The starting design was a 69-residue minibinder set against a flavin reductase like domain-containing protein, which it contacted through its first and third helices.

Target sequence: MKILKSPWTALYPCPVVLVTCTDSKGTANIITLAWNGIVCSEPPTIAIGIRPHRYSCGLIEDSGEFVVNIPSTKILRETDYCGVFSGENIDKFSETKLTSEPSKYVKPPLIKECPVNMECITKSKIPLGSHHLFLGEIVQVHVDKAILDDKGVIDFTKASPFVYNQGEYWSLNKKIGLHGFSTK

Starting binder sequence: NDDDDGISREEQDRLRDELIAEAKALAATGRTTPAEDRAAFERSLAGLGDVPARPLDLFRKSFDWHVGQ

Folding the sequences together gives this model.
């Protein structure tokens, strides 16, 4: 038997990402987001939801560029920190000891400790209410060799990503199947 | 940086920023159509020497965001 609840954002689990962006001087910031997802395969396009008052929202709008970095459980504390504190008066790289590396095409840096990085050029913005939706076209992907298996495929046990569930962080459990298995 | 065909990331940033600023200034005059703005941008791209095709394509995507929105 189901109970009724008022409308709310009940689509969990949410992948957790760290988004890097820069000001006009090239100074980088980091923001943690749970409101994100792949929304198009070709061209490869990611959506991110950011509150307009967050420092990074203006940076992304002004620059038209950002990097989506996929954290591992090894940097859970740093990931949480970047979601709580504003980067306007704080150097998030210094405070977290996360390592910046140059991106190939866009100004915002990669986060070295994130095993996957996606360089994005902003495609559009839609004001929704409490959040702006930004669509970013993914123009370069970086993958840490340490999380690849012998076939060059991501091993998610090694990548160790995590999700956001109602104010909680949850790790992955185990692989339970392959896409298309039901046709056999 | 294994496929940077003679242009640094810093030089890419400089060229992109200059091209976008020029395109924004033209559009801001109110004297051009969107098609004219794009044509002027494409002429500026064609005038760049020795820039690999991939960065040029990405400059077009930046133009779309900054001017074509």
């Amino acid at each position: 038997m189901k109970i009724l609840k008022s409308p709310w954002t009940a689509l969990y689990p949410c992948p957790v990402v760290l988004v890097t962006c820069t000001d006009s001087k090239g100074t980088a910031n980091i923001i943690t987001l749970a409101w994100n997802g792949i929304v198009c395969s070709e061209p490869p396009t990611i959506a991110i939801g950011i509150r307009p008052h967050r420092y990074s929202c203006g940076l992304i709008e002004d620059s038209g560029e950002f990097v989506v970095n996929i954290p591992s459980t090894k940097i859970l504390r740093e990931t949480d920190y970047c979601g709580v504190f504003s980067g306007e008066n704080i150097d998030k790289f210094s405070e977290t000891k996360l390592t910046s590396e140059p991106s190939k095409y866009v100004k915002p840096p990669l986060i070295k400790e994130c095993p996957v990085n996606m360089e994005c050029i902003t495609k559009s913005k839609i004001p929704l209410g409490s959040h702006h939706l930004f669509l970013g076209e993914i123009v370069q992907v970086h993958v840490d060799k340490a999380i690849l298996d012998d076939k060059g495929v991501i091993d998610f046990t090694k990548a160790s990503p995590f999700v956001y569930n109602q104010g909680e962080y949850w790790s992955l459990n185990k692989k339970i199947g392959l896409h298309g298995f039901s046709t056999k | 940086n294994d496929d940077d065909d003679g242009i640094s990331r810093e030089e890419q940033d400089r060229l992109r920023d200059e091209l976008i600023a020029e395109a924004k200034a033209l559009a801001a005059t109110g004297r051009t159509t969107p098609a004219e703005d794009r044509a002027a941008f494409e002429r500026s791209l064609a005038g760049l020497g020795d820039v690999p095709a991939r960065p040029l394509d990405l400059f077009r995507k930046s133009f779309d965001w900054h001017v074509g929105q």

All structures and binding outcomes described here were computed, and none was measured.

In helix 1, binder Arg9 hydrogen-bonded to the backbone of target Ser103 and Val106 and lay along the loop residues Lys104, Tyr105 and Val106. Binder Arg16 formed a salt bridge with target Glu65 while resting against the like-charged Lys107. That target lysine also touched binder Asp13 and paired with binder Asp17.

In helix 3, binder Leu58 sat against a hydrophobic patch made of target Tyr105, Ile121 and Val139. Binder Arg54 leaned on Tyr105 and hydrogen-bonded to the Val139 backbone, while binder Lys61 lay across Ile121 and formed a salt bridge with target Glu137. Binder Trp65 hydrogen-bonded to the backbone of target Glu61 and covered that residue, Gly64 and the strand from Thr122 to Lys125. Beside it, binder His66 touched target Ser63 and hydrogen-bonded to its backbone.

Each new design was made from, and compared with, the best one so far, called the working design.

The first design carried W65R and was far inferior to the start by the score. No reliable bound arrangement was found for it. Tryptophan had spread a broad, flat ring over the target surface, and a flexible, charged arginine probably could not stand in for it, especially near target Lys123 and Lys125. Trp65 was kept.

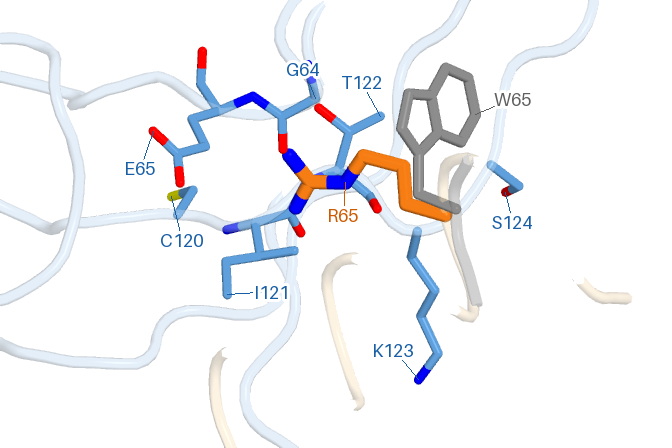
W65R, with the variant laid onto the earlier pose, showing the old side chain in gray, the new one in orange, and target Gly64, Glu65 and Cys120 to Ser124 in blue. In every panel, a dashed line is a polar contact in that particular model; the text counts only contacts that most of the models share.

The next design combined Q12F and G47K, and predicted binding was improved. Binder Gln12 had only grazed target Lys104 and Tyr105, whereas Phe12 rested against Tyr105. Position 47, in helix 2, made no lasting target contact as either glycine or lysine. Elsewhere, binder Arg9 and Arg16 gained hydrogen bonds to the backbone of target Lys104 and Tyr105, respectively, binder Lys61 reached Val139, and binder Asp13 lost touch with Lys107. The meeting of two aromatic rings was a plausible source of the gain, although neither replacement was tested alone. Both were carried forward in the new working design.

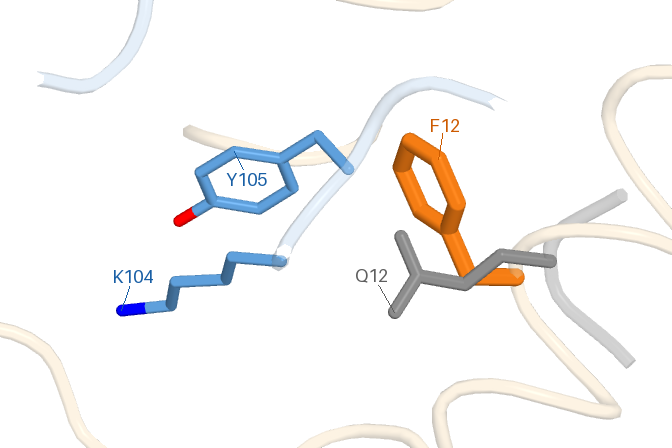
Q12F beside target Lys104 and Tyr105.

Together, D4E and R9F were predicted to impair binding. Phe9 still lay against target Lys104 and Tyr105, but it lacked the hydrogen bonds that Arg9 had made to the backbone of Ser103, Lys104 and Val106. In the binder's opening loop, Glu4 formed a salt bridge with Lys104, where Asp4 had had no regular partner. Binder Asp5, Asp13 and Gln69 also gained polar contacts with target Tyr105, Lys107 and Lys123, respectively, while binder Lys61 left Val139. The lost backbone bonds may have outweighed these additions, but the two replacements could not be judged separately. Neither was kept.

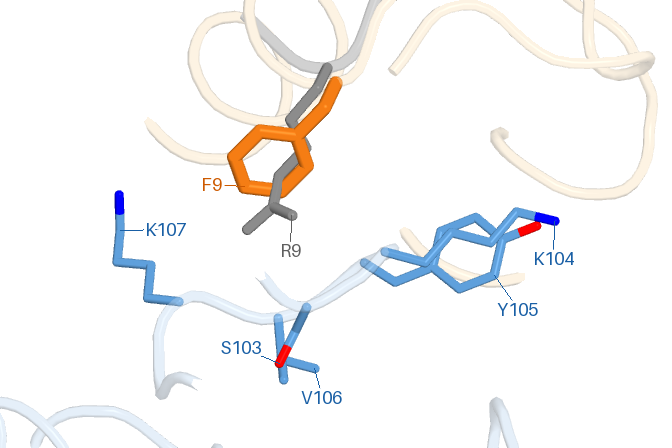
R9F against the target loop from Ser103 to Lys107.

A design with R9D and R16L showed greatly reduced predicted binding. It could not be placed on the target with any certainty. Both binder arginines had hydrogen-bonded to the target loop's backbone, and Arg16 had also paired with target Glu65. Aspartate and leucine side chains offer neither a positive charge nor comparable hydrogen-bond donors, so helix 1 probably lost two attachments at once. The working design stayed as it was.

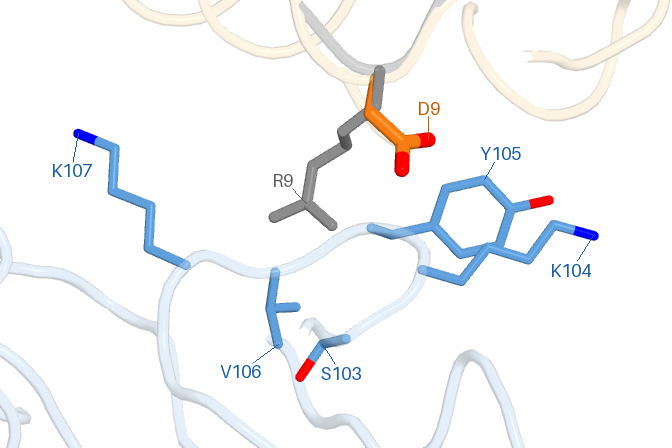
R9D laid onto the earlier pose, with target Ser103 to Lys107.

The single replacement D13F was predicted to be helpful. Binder Asp13 had made only glancing contact with target Tyr105, but Phe13 lay across Tyr105, Val106 and Lys107. A phenyl ring can cover both hydrophobic side chains and the hydrocarbon stem of a lysine, which likely suited this loop better than a short carboxylate did. The gain came even though binder Arg9 gave up its contacts with Lys104 and Tyr105. D13F joined Q12F and G47K in the working design.

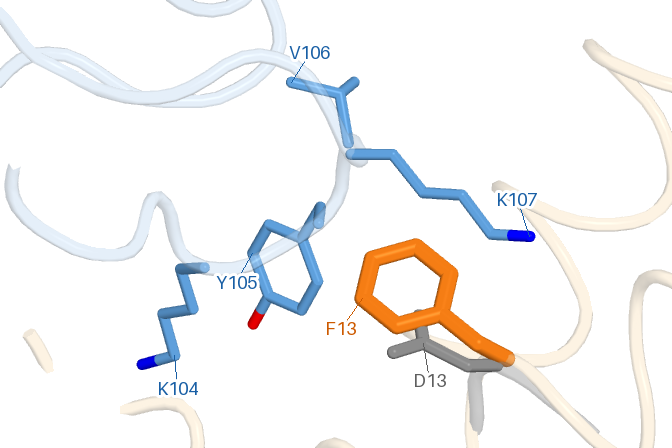
D13F beside target Lys104, Tyr105, Val106 and Lys107.

Pairing R9M with L58E was predicted to be very harmful. The binder had no well-defined position afterward. Methionine could not be expected to reproduce the hydrogen bond from binder Arg9 to the target Ser103 backbone, and glutamate put a charge where Leu58 had met target Tyr105, Ile121 and Val139. Stripping water from a carboxylate against such a patch is costly, which made L58E a reasonable suspect, though its share was not isolated. Both replacements were dropped.

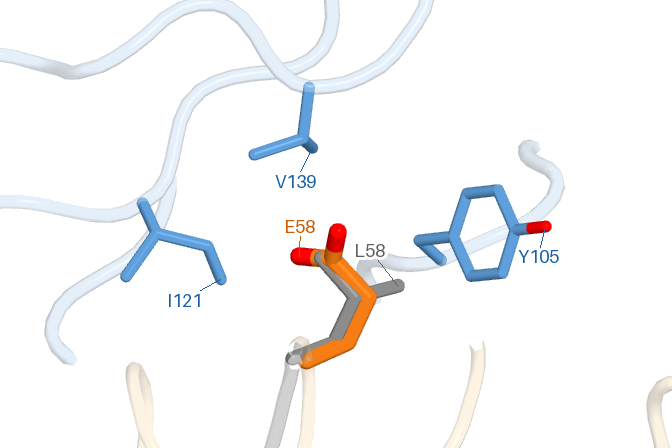
L58E facing target Tyr105, Ile121 and Val139.

With D5E, predicted binding was essentially unchanged. In the working design, Asp5 in the binder's opening loop touched target Tyr105 and hydrogen-bonded to it, whereas the longer Glu5 hardly met that residue. This suggested that the bond contributed little, as is common for polar contacts that compete with water. Asp5 remained.

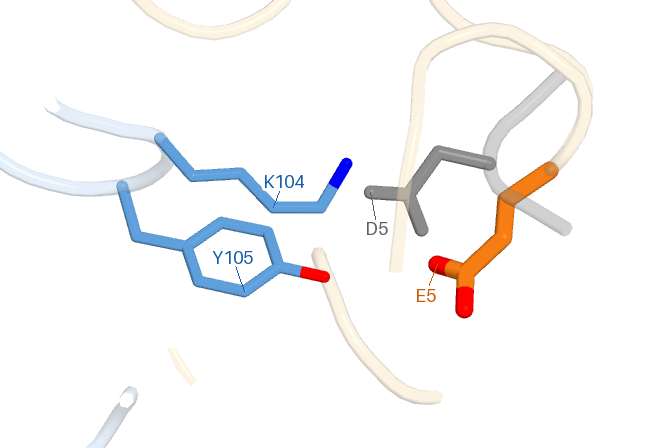
D5E near target Lys104 and Tyr105.

R16E was predicted to impair binding severely. No convincing complex emerged. Binder Arg16 had been close to both target Glu65 and target Lys107, so reversing its charge could in principle have traded one partner for the other. The result suggested instead that the salt bridge to Glu65 mattered more than any repulsion from Lys107, and that an acid facing Glu65 was poorly tolerated. The arginine was retained.

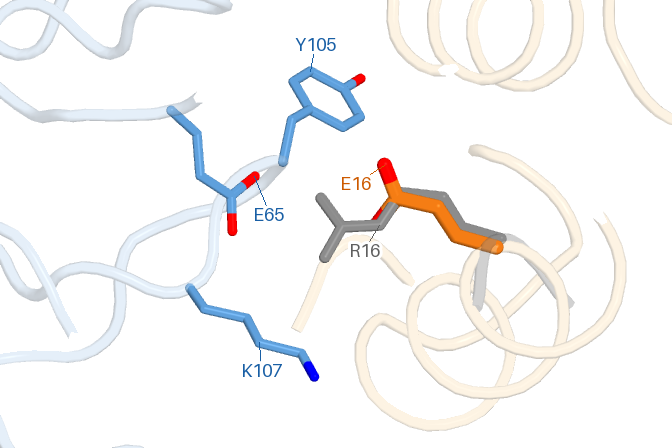
R16E laid onto the earlier pose, with target Glu65, Tyr105 and Lys107.

The design bearing R16Y and R54N was far inferior by the score. Its placement on the target was uncertain, so only the old contacts offered clues. A neutral tyrosine at binder position 16 could not form the salt bridge with target Glu65, and asparagine at position 54 may have been too short to reach the target Val139 backbone. Either loss, or both, could have been responsible, and the pair was discarded.

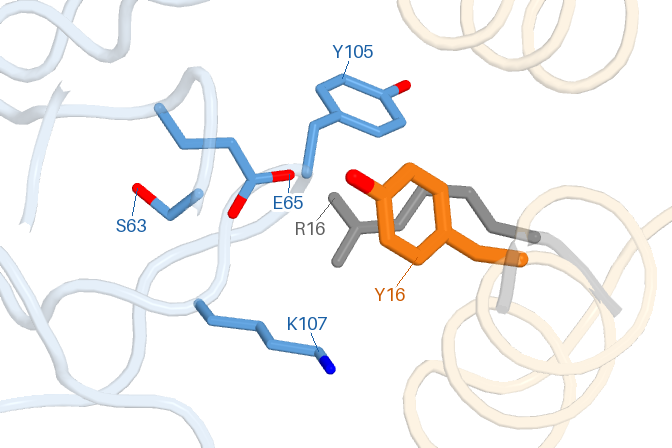
R16Y among target Ser63, Glu65, Tyr105 and Lys107.

After L58F, predicted binding was sharply reduced. Binder Phe58 touched the same target residues as leucine had, namely Tyr105, Ile121 and Val139, so the contacts alone did not explain the drop. One possibility was that the larger, rigid ring fitted the patch less well than branched leucine, since hydrophobic surfaces need to match in shape as well as chemistry. Leu58 stayed.

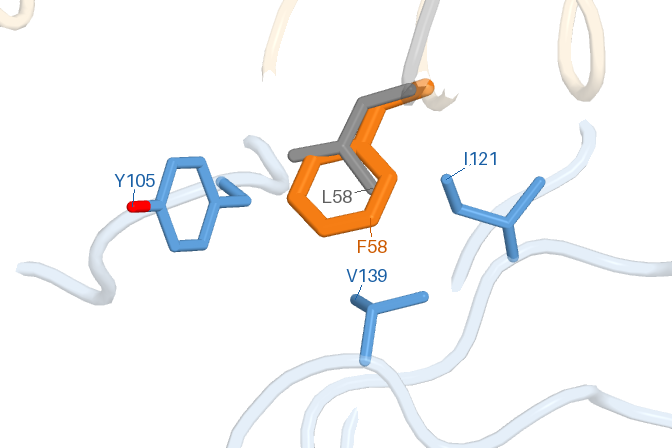
L58F against target Tyr105, Ile121 and Val139.

R16D and D17E, made together, were predicted to be very harmful. The design had no dependable binding mode. Binder Arg16 and Asp17 had formed neighboring salt bridges with target Glu65 and Lys107, respectively. D17E preserved its charge, while R16D repeated the reversal seen with R16E, which made position 16 the likelier cause without ruling out an effect at position 17. Neither replacement was carried forward.

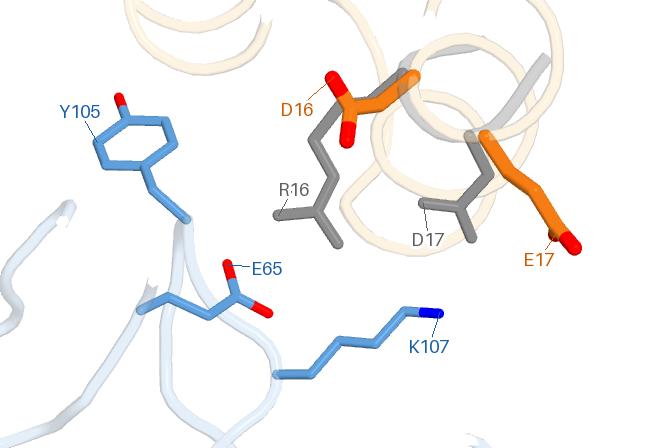
R16D and D17E laid onto the earlier pose, with target Glu65, Tyr105 and Lys107.

D3E was predicted to be harmless but brought no clear gain. Asp3, near the binder's amino terminus, had scarcely reached target Lys104, while Glu3 hydrogen-bonded to it through the binder's own backbone. Such a bond does not require a particular side chain, and in a presumably mobile tail it may have been worth little. The working design kept Asp3.

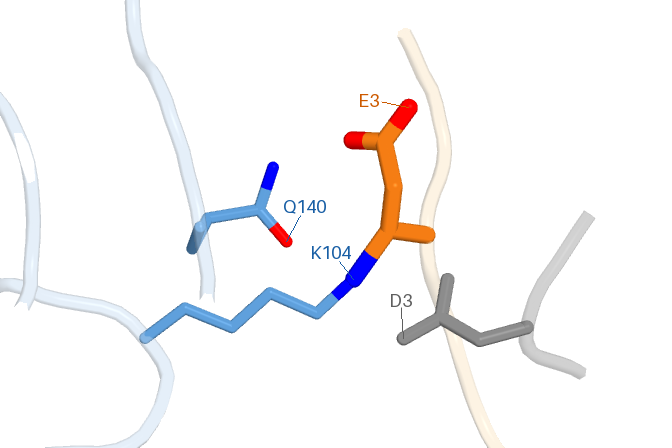
D3E, with the old binder laid onto the new pose, near target Lys104 and Gln140.

At the other end of the binder, Q69N left predicted binding about the same. Neither glutamine nor the shorter asparagine held a persistent contact with the target, so trimming this terminal side chain apparently had little to disturb. The replacement was not adopted.

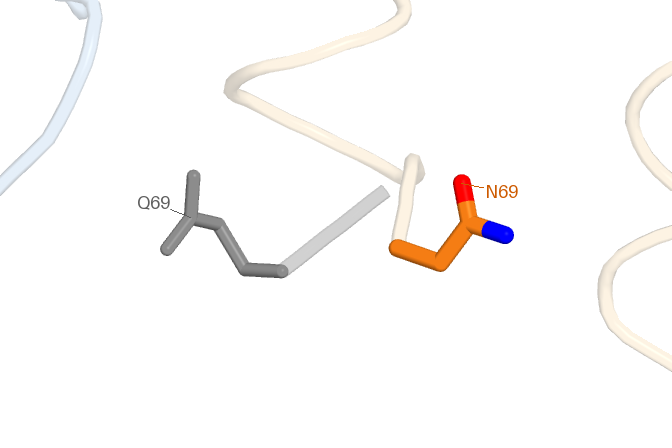
Q69N, with the old binder laid onto the new pose and no target residue close enough to be drawn.

The L58N design was inferior by the score. Binder Asn58 still touched target Ile121 and Val139 but lost leucine's contact with Tyr105. Binder Arg54 now lay against Tyr105 and came near the like-charged target Lys104, and binder Arg9 touched target Pro102. Asparagine is polar and somewhat smaller than leucine, and it probably covered the patch less well. Taken with L58F, this suggested that the site favored both leucine's shape and its nonpolar character. Leu58 was again retained.

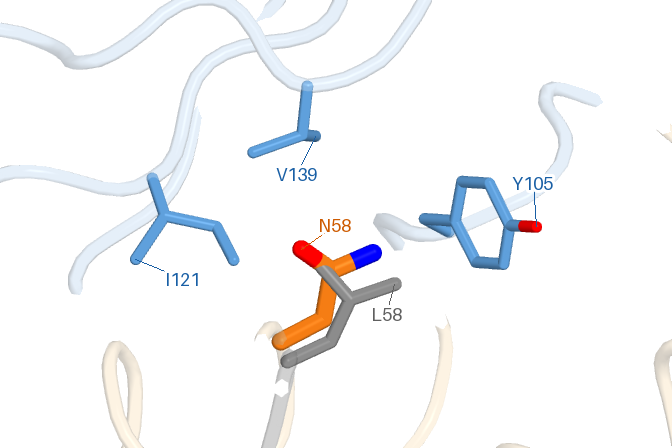
L58N beside target Tyr105, Ile121 and Val139.

Predicted binding was effectively unchanged by R54K. Binder Lys54 preserved arginine's hydrogen bond to the target Val139 backbone, and it added contact with target Tyr105 and a hydrogen bond to Gln140. Either long, positively charged side chain seemed able to serve here, and the extra contacts brought no evident advantage. Arg54 remained in the working design.

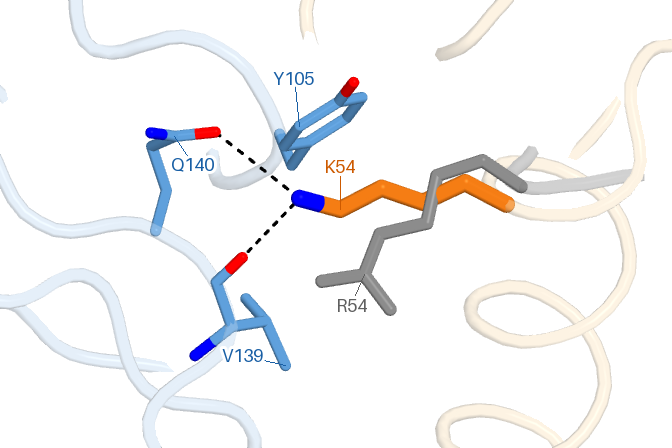
R54K with target Tyr105, Val139 and Gln140.

The W65Y replacement was predicted to be harmless, leaving the design about level by the score. Binder Tyr65 kept the hydrogen bond to the target Glu61 backbone and still covered Gly64, Thr122 and Ser124, although it no longer lay against Glu61, Lys123 or Lys125. Set beside W65R, this suggested that an aromatic ring able to donate a hydrogen bond mattered more than the full breadth of tryptophan. With no gain, Trp65 stayed.

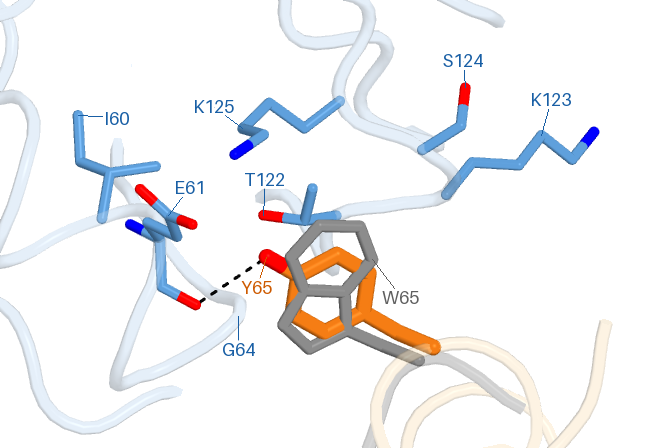
W65Y among target Ile60, Glu61, Gly64 and Thr122 to Lys125.

K61F was predicted to impair binding greatly. Binder Phe61 touched target Ile121, Glu137 and Val139, just as lysine had, but the salt bridge with Glu137 was gone. Lysine likely suited this mixed surface because its hydrocarbon stem could lie on the hydrophobic residues while its charged tip met the acid. Phenylalanine could supply only the nonpolar part, and it was not kept.

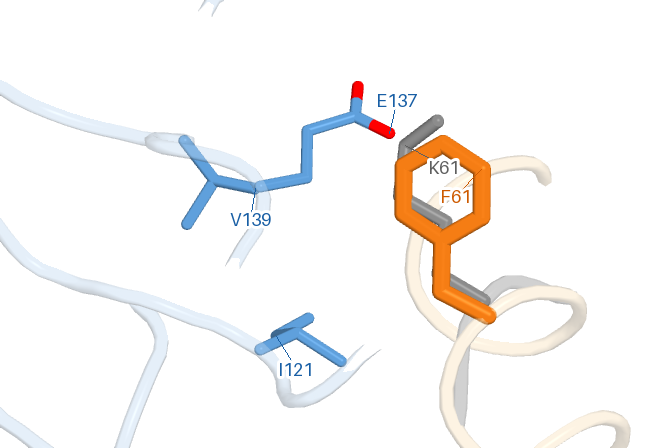
K61F against target Ile121, Glu137 and Val139.

The design with F13Y was far inferior by the score. Binder Tyr13 retained phenylalanine's contacts with target Tyr105, Val106 and Lys107 and added a hydrogen bond to the Val106 backbone, while binder Arg9 gained contact with target Pro102. These contacts did not account for the loss. The hydroxyl may have cost more in lost hydration or strained fit than its bond returned, but that was only a conjecture. Phe13 was retained.

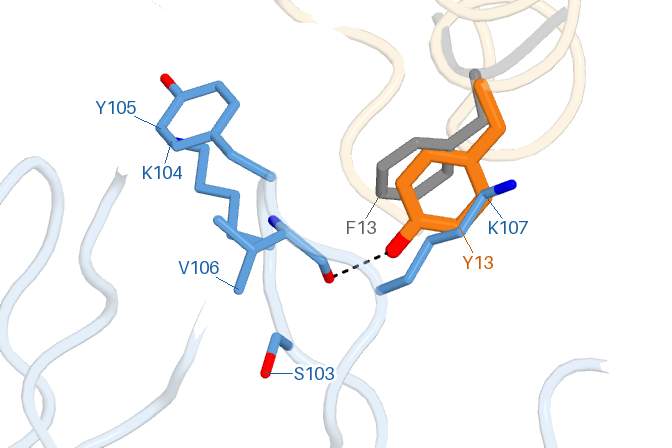
F13Y along the target loop from Ser103 to Lys107.

The best design overall carried Q12F, D13F and G47K. It was far superior to the start by the score, and its interface was predicted with confidence.

Final binder sequence: NDDDDGISREEFFRLRDELIAEAKALAATGRTTPAEDRAAFERSLAKLGDVPARPLDLFRKSFDWHVGQ

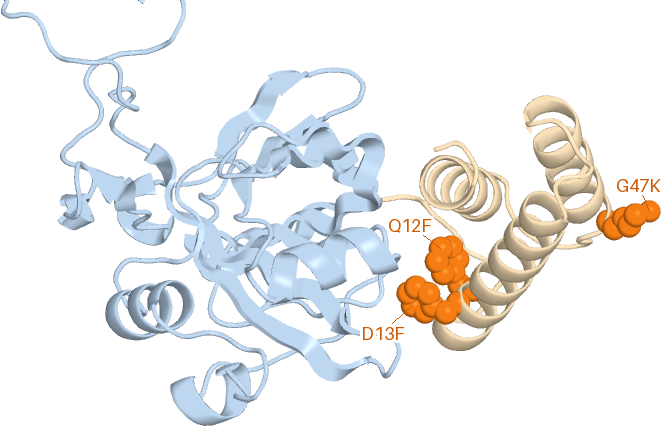
The whole final complex, with the target in pale blue, the binder in pale orange and the side chains that differ from the start as orange spheres.

In helix 1, the predictions favored nonpolar rings against the target loop from Tyr105 to Lys107. The clearest case was phenylalanine at binder position 13, where even tyrosine fared far worse. Phe12 also met target Tyr105, although it was tested only together with G47K. Binder position 16 favored arginine opposite target Glu65, and every design that replaced it was far inferior by the score. Binder Arg9, bonded to the target loop's backbone, and binder Asp17, paired with Lys107, belonged to the favored interface as well, but neither was replaced alone.

In helix 3, the predictions favored leucine at binder position 58 on the patch of target Tyr105, Ile121 and Val139, and lysine at position 61 to pair with target Glu137. Position 65 accepted tryptophan or tyrosine, and position 54 accepted arginine or lysine. Binder His66 kept its contact with target Ser63 but was never varied, and conservative replacements near the binder's ends made little difference. By these predictions, the things to avoid in a binder were an acid at position 16, a bulky ring or polar group at 58, an uncharged ring at 61, arginine in place of the aromatic at 65, and an added hydroxyl on the ring at 13.